Scientist: The target is inorganic pyrophosphatase from a Chitinophagaceae bacterium.

Target sequence: MTTVQHPWHGVQTGNDAPATVNAIIEIPKGARAKYEVDKATGLLKMDRVIYSSFQYPVNYGFIPKTLGQDNDPLDILVLCSQSIQSLCLVEANVIGNMQMIDQGQQDDKIIAVAKHDPSVNHIARMEELPNHFLLELKNFFEQYKVLENKKVEIDNFQDQCIAFRIIQEAITAYQKTFKK

Starting minibinder: MSDEERLEELVRRLDEADDPEEILRLKQQLMTALYRLIREAEEGGDEERYERLVARAEREAERAYRRYRRARERRQ

In silico complex, binder last:
């Protein structure tokens, strides 16, 4: 009997976690719609079309077999020269974290580069990213919910060692919750 | 091989490597190994070991990155 693997529960975090992780892409770079993996079914679900002037500046997804403080898998932003198709598994080298406050709750988004994209895979630390790119991320995430009357504030960009600890804690939280 | 012996082997290999791609790969492996030990210290309630390993991971990350940067610049 062949079964479909759930993208969150059926894919390993990666042999070299937390420094290099598997990421499952939900929302390709350039998308105008928010997609999420549905926790119950494992299918990709369209959550909503975002305001037409906004496009995701980066590939957006999650790290499988992790559990964040919001009871969802840990989010990851994957820099790549290409838009990466939804549900694609990509290996990513972790370089940092974007700490957000979303409606009063801390929400972490790991920042990583696609391991097999030579245009970005030399980037080893947040400081190597152009300031313009960091401003683009900040602007997008703070603004894309404004028309929905939701406030998001980017608190800080954090280095890779902080990101590694966040990932390790999320792996541990997943294992405690799902006995894996 | 013990986890501490593995760490020291990775450090030695990192010190000897000249190829920036190899240096980056070894750095990633060293960080993974260190963060596994950090988790073990936390789970075991060994606060002194935990703090020592976190400080070491930060030092090793900085040292490995500087070495990576120098190797990458030499290739350019």
């Amino acid at each position: 009997m062949t079964t479909v693997q759930h993208p969150w529960h059926g894919v390993q975090t990666g042999n070299d976690a937390p420094a290099t992780v598997n990421a499952i892409i939900e929302i390709p770079k350039g998308a105008r719609a928010k997609y999420e993996v549905d926790k119950a079914t494992g299918l990709l679900k369209m959550d909503r079309v975002i305001y037409s002037s906004f496009q995701y500046p980066v590939n957006y997804g999650f790290i499988p077999k992790t559990l964040g403080q919001d009871n969802d898998p840990l989010d990851i932003l994957v820099l790549c020269s290409q838009s990466i198709q939804s549900l694609c598994l990509v290996e990513a080298n972790v370089i940092g974290n974007m700490q957000m406050i979303d409606q009063g709750q801390q929400d972490d988004k790991i920042i990583a580069v696609a391991k097999h994209d030579p245009s970005v895979n030399h980037i080893a630390r947040m400081e190597e990213l152009p300031n313009h790119f960091l401003l683009e991320l900040k602007n997008f995430f703070e603004q894309y919910k404004v028309l929905e009357n939701k406030k998001v504030e980017i608190d800080n960009f954090q280095d890779q060692c902080i990101a590694f600890r966040i990932i390790q804690e999320a792996i541990t939280a997943y294992q405690k919750t799902f006995k894996k | 091989m013990s986890d501490e012996e593995r760490l020291e082997e990775l450090v030695r290999r990192l010190d000897e490597a000249d190829d920036p791609e190899e240096i980056l790969r070894l750095k990633q492996q060293l960080m993974t190994a260190l963060y596994r030990l950090i988790r073990e210290a936390e789970e075991g309630g060994d606060e002194e070991r935990y703090e020592r390993l976190v400080a070491r991971a930060e030092r090793e990350a900085e040292r490995a990155y500087r070495r990576y940067r120098r190797a990458r610049e030499r290739r350019q």

All structures and binding effects discussed here come from computation, not measurement.

What does the binder mutation T32L do?

Colleague: T32, in the binder's second helix, lies against the target's loop residues D16 and A17 and hydrogen-bonds to the D16 backbone. The variant is predicted to bind much worse, with no reliable placement on the target. Leucine lacks a hydroxyl and is bulkier, so it probably neither satisfies nor fits this loop.

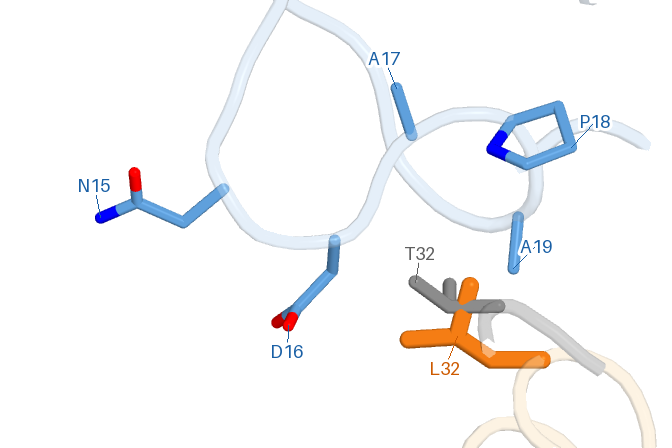
T32L beside target residues N15 to A19, with the old side chain gray, the new one orange and the target's residues blue. Dashes in these pictures mark polar contacts in a single prediction; the description keeps to bonds found in a majority of the models.

Scientist: What about Y65Q with R69W, in the binder's third helix?

Colleague: Y65 rests on the target's A124, R125 and E128 and hydrogen-bonds to E128, which R69 only grazes. The pair is expected to reduce affinity sharply, and the binding mode becomes uncertain. Losing the tyrosine's broad contact is a plausible cause, though tryptophan could contribute.

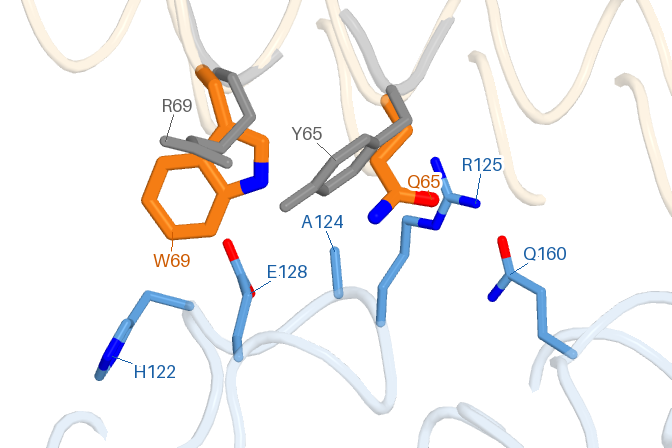
Y65Q and R69W, overlaid on the earlier pose, near target H122, A124, R125 and E128.

Scientist: And Y35L with Y65F?

Colleague: Binder Y35 nestles against the target's P18, F164 and R165, while Y65 covers the E128 patch. The predicted effect is strongly negative, leaving no trustworthy pose. Position 35 loses its ring and position 65 its hydroxyl, and either might matter.

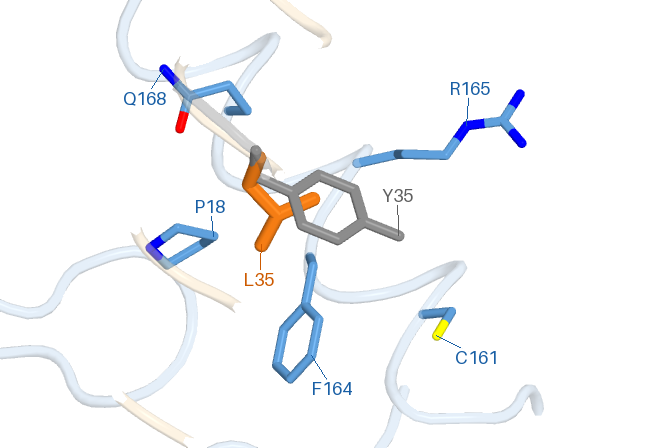
Y35L, overlaid on the earlier pose, near target P18, F164 and R165.

Scientist: How do L24F, E58A, E62V and R72L fare together?

Colleague: L24 brushes the target's N121 and A124, and E58 touches its C161. E62 forms a salt bridge with target R125, and R72 forms one with E128 while hydrogen-bonding to the H122 backbone. This variant is predicted to be very damaging, and its placement is unresolved. Hydrophobic replacements cannot keep those salt bridges, which may explain it.

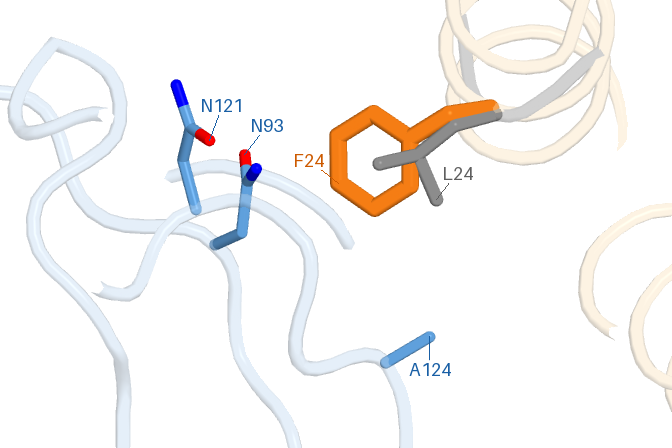
L24F, overlaid on the earlier pose, near target N93, N121 and A124.

Scientist: What happens with Y65D alone?

Colleague: This replaces the ring lying across the target's A124, R125 and E128. Binding is predicted to be far worse, without a dependable pose. Aspartate is probably too short to cover that surface, and it brings negative charge near E128.

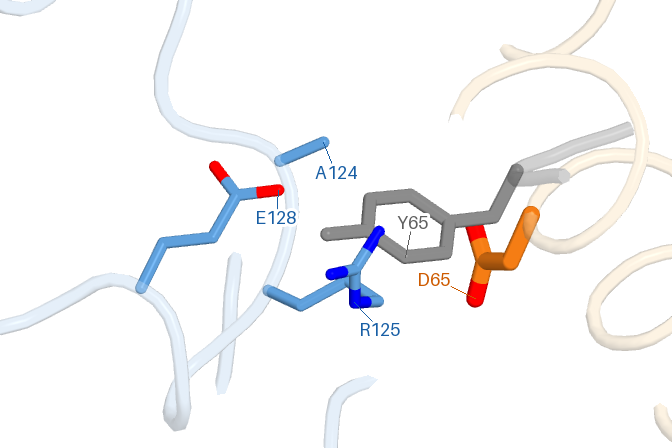
Y65D beside target A124, R125 and E128.

Scientist: And R39L, in the second helix?

Colleague: R39 leans on the target's Q168 and hydrogen-bonds to Q175. The mutation is predicted to be tolerated, with no real gain, so it is not kept. Leucine only skims Q168 and T172, suggesting that the arginine's hydrogen bond is dispensable.

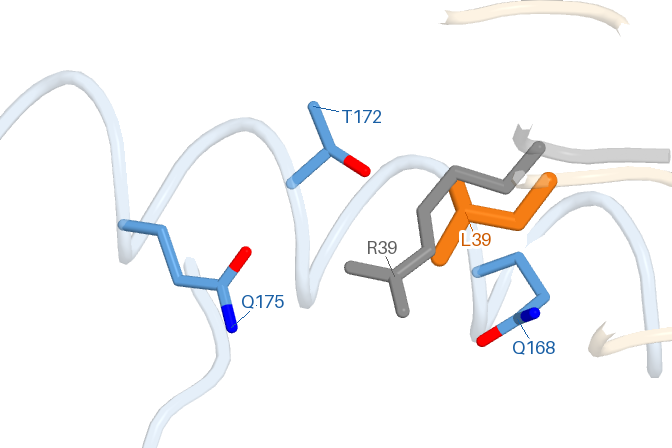
R39L beside target Q168, T172 and Q175.

Scientist: What about combining T32L and Y35D?

Colleague: T32 holds the target's D16 backbone, and Y35 sits against P18, F164 and R165. Together the mutations are predicted to be very harmful, with no convincing complex. T32L does that by itself, so this says little about aspartate at 35.

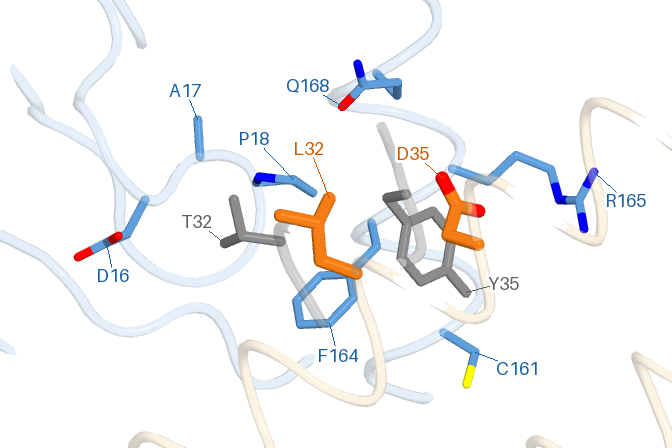
T32L and Y35D near target D16, P18, F164 and R165.

Scientist: What does Q28R do?

Colleague: Q28, in the second helix, touches the target's A19 and hydrogen-bonds to its backbone and to T20. The mutation is expected to enhance affinity, and this becomes the best design so far. Arginine gives up those hydrogen bonds but lies along A19 and reaches N93. Binder L24 also settles against target A124, while R39 loosens from Q168. The longer side chain's reach may be what helps.

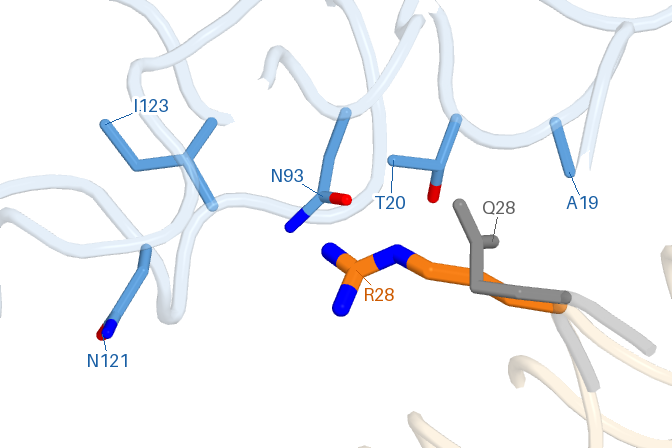
Q28R beside target A19, T20 and N93.

Scientist: From there, what about R28Q, I38T, Y50D and Y65V?

Colleague: R28 contacts the target's A19 and N93, and I38 has no lasting contact. Y50 hydrogen-bonds to target R165, and Y65 covers the E128 patch. The variant is predicted to bind far worse and has no reliable pose. It undoes the previous gain and removes both tyrosines' contacts, so several causes are possible.

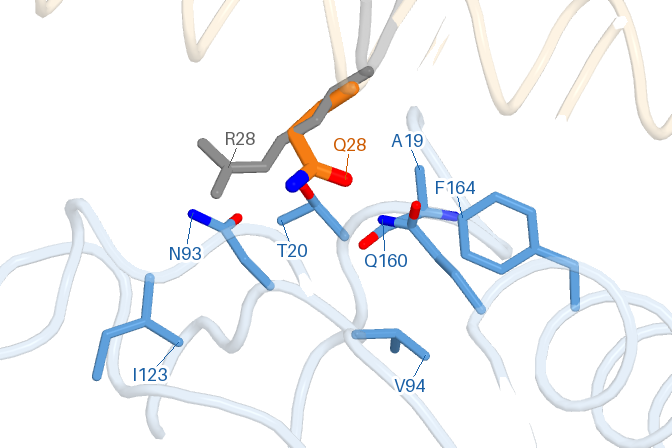
R28Q beside target A19, T20 and N93.

Scientist: And E58R with A61N?

Colleague: In the best design so far, both of these third-helix residues only graze the target's C161. The pair is predicted to be advantageous and is carried forward. R58 forms a salt bridge with target D159, N61 hydrogen-bonds to Q160, and both rest against C161. Binder Y35 also gains a hydrogen bond to the C161 backbone. Positive charge plausibly suits D159 better than glutamate does, but the credit belongs to the pair.

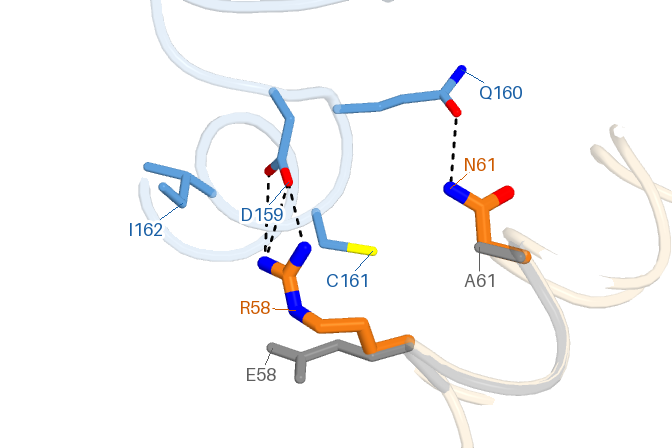
E58R and A61N beside target D159, Q160, C161 and I162.

Scientist: What about R58F, N61S, Y65R and R72Y?

Colleague: R58 and N61 make those new links to the target's D159 and Q160, while Y65 and R72 both engage E128. The predicted effect is strongly negative, and the binder's position is uncertain. Disturbing both patches at once probably removes too much support.

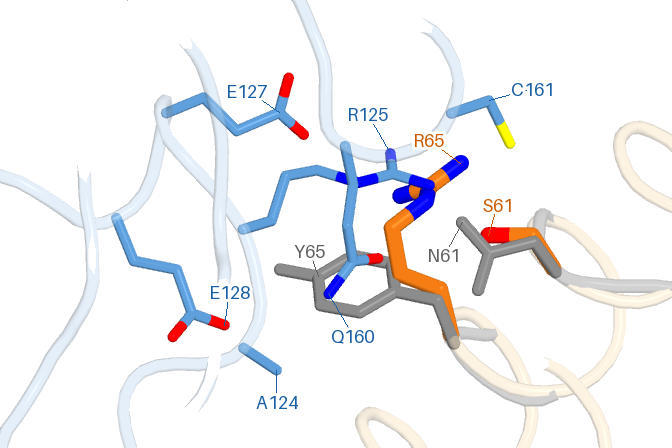
Y65R and N61S, overlaid on the earlier pose, near target R125, E128, Q160 and C161.

Scientist: How about T32I with N61Y?

Colleague: T32 hydrogen-bonds to the target's D16 backbone, and N61 to Q160. This variant is expected to reduce affinity greatly. I32 touches D16 and A19, and Y61 touches Q160 and C161, but both hydrogen bonds disappear, as does one from the binder's Y35 backbone to target Q168. Contact alone apparently cannot replace the polar links.

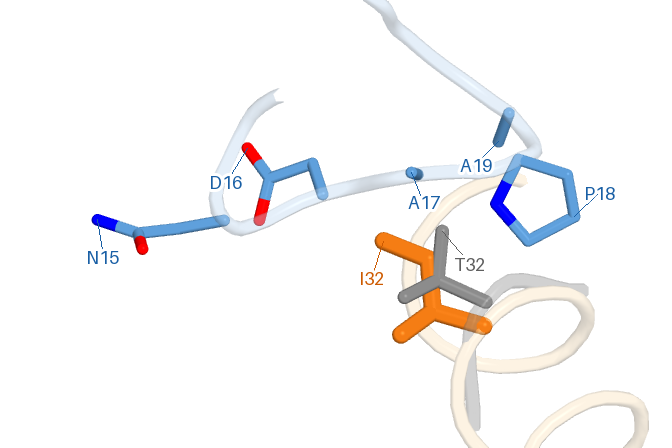
T32I beside target N15 to A19.

Scientist: And Y35N, R36L, R58N and Y65R?

Colleague: Y35 contacts the target's P18, C161, F164, R165 and Q168, while R36 brushes N15 and Q168. R58 pairs with D159, and Y65 covers the E128 patch. The combination is predicted to be severely damaging, with no credible pose. Losing both rings and a salt bridge could account for it, though their shares are unknown.

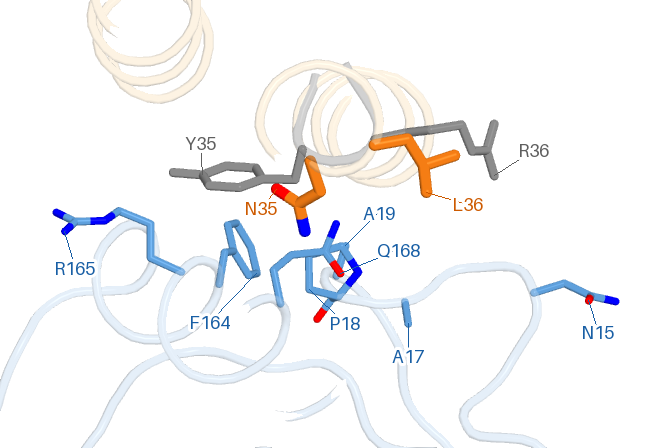
Y35N and R36L, overlaid on the earlier pose, near target N15, P18, F164 and R165.

Scientist: What does V54F do?

Colleague: V54, in the third helix, has no persistent contact with the target. The mutation is predicted to be harmless but no improvement, and it is set aside. Phenylalanine reaches target R165, so there seems to be room for a ring, although that contact brings no clear benefit.

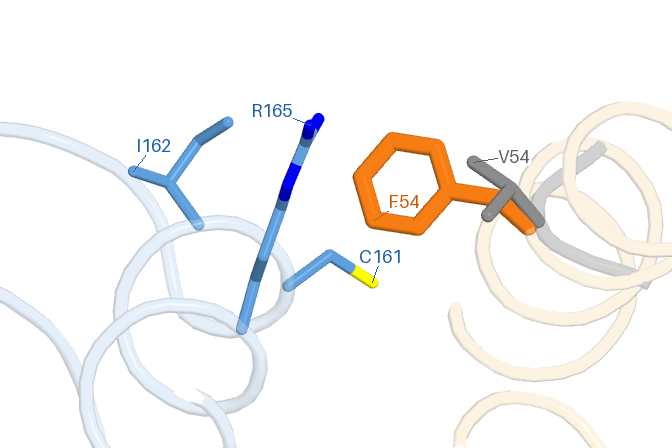
V54F beside target C161, I162 and R165.

Scientist: And R72E?

Colleague: R72 forms a salt bridge with the target's E128. Reversing its charge is predicted to make binding much worse, and no dependable pose remains. An attraction probably turns into repulsion between neighboring carboxylates.

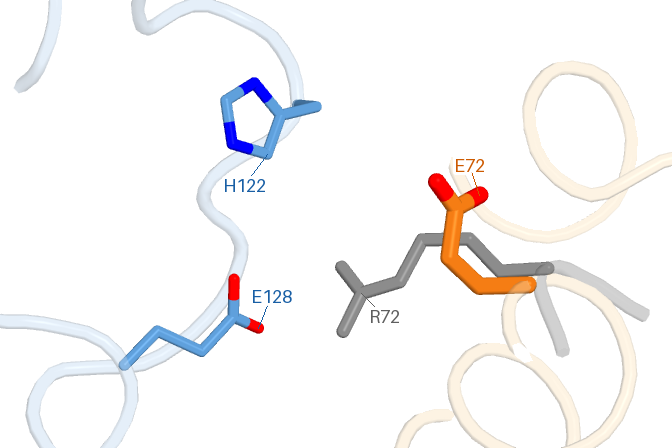
R72E beside target H122 and E128.

Scientist: What about L24F, A57L, Y65R and R72Q?

Colleague: L24 rests on the target's A124, A57 grazes C161, and Y65 and R72 hold E128. The predicted effect is large and negative, with the placement unresolved. Arginine at 65 might in principle pair with E128, but it does not rescue a variant that loses both original partners and adds bulk elsewhere.

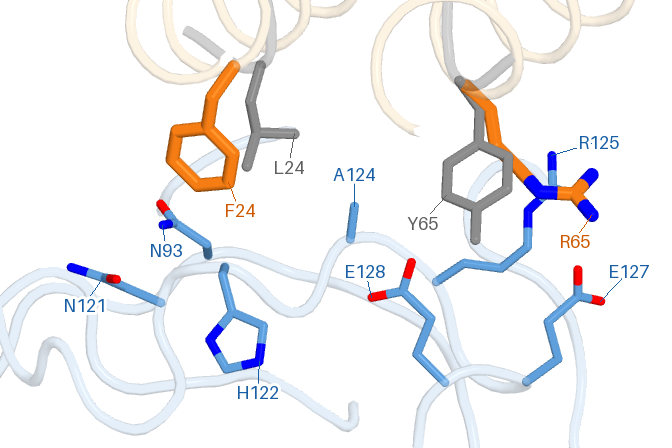
Y65R and L24F, overlaid on the earlier pose, near target N121, A124, R125 and E128.

Scientist: How does R69M fare?

Colleague: R69 has only a glancing contact with the target's E128. Predicted binding is essentially unchanged, so the best design so far stays. Methionine touches E128 just as lightly, suggesting that charge matters little here, unlike at 72.

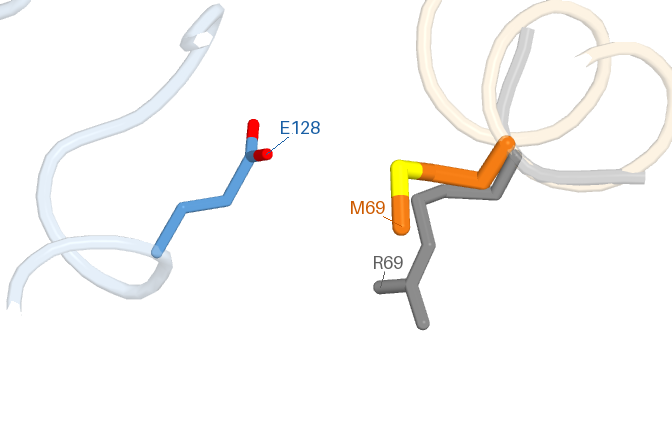
R69M beside target E128.

Scientist: And I38M, R39A, E42K and V54F together?

Colleague: I38, E42 and V54 make no sustained target contact, and R39 skims the target's Q168, I171, T172 and Q175. This variant is predicted to bind better, and all its mutations are kept. K42 forms a salt bridge with target E169, A39 sits against Q168, and F54 meets C161 and R165. M38 makes no steady contact, and the Y35 backbone loses its hydrogen bond to Q168. The new charge pair is a plausible contributor, especially as V54F alone is neutral, but no variant isolates it.

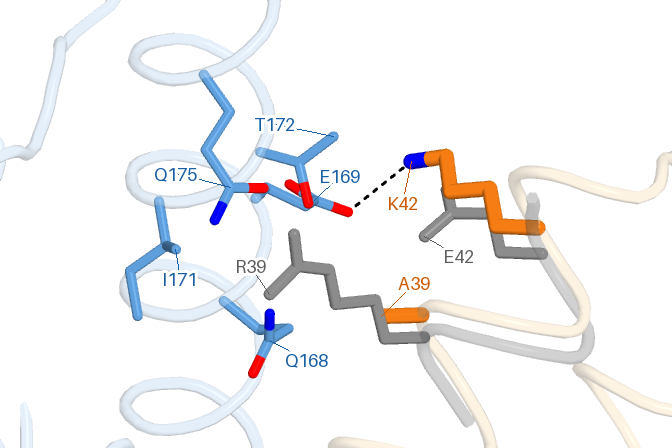
R39A and E42K beside target Q168, E169, I171, T172 and Q175.

Scientist: Which design is best overall?

Colleague: That one, carrying Q28R, I38M, R39A, E42K, V54F, E58R and A61N. It is predicted to bind far better than the starting design, with a confidently modelled interface.

Final sequence: MSDEERLEELVRRLDEADDPEEILRLKRQLMTALYRLMAEAKEGGDEERYERLFARARRENERAYRRYRRARERRQ

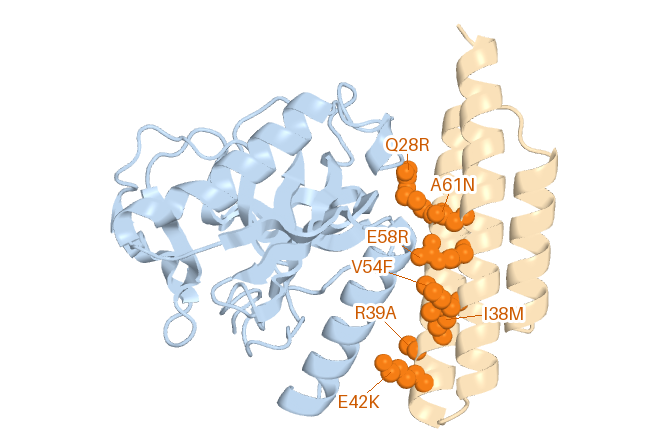
The final complex, with the target pale blue, the binder pale orange and side chains that differ from the start as orange spheres.

Scientist: What does this target want from a binder?

Colleague: The predictions favor a small hydrogen-bonding threonine at binder position 32 against the target's D16 backbone, and tyrosine at 65 with arginine at 72 around its E128. Single mutations support each of these. Y35 looks central too, contacting the target's P18, C161, F164 and R165, although it is never changed alone. Binder M31 against F164, K27 bonding to Q160, E62 pairing with R125 and Y68 bonding to the H122 backbone also feature in the final interface, but their individual importance is untested.

The predicted gains come with a long arginine at 28 reaching target N93 and, within combined changes, asparagine at 61 for Q160 and positive side chains at 58 and 42 facing D159 and E169. Positions 39, 54 and 69 tolerate the hydrophobic replacements tried. The predictions argue against larger hydrophobic residues at 32, acidic residues at 65 or 72, and combinations that strip away the interface's tyrosines or salt bridges.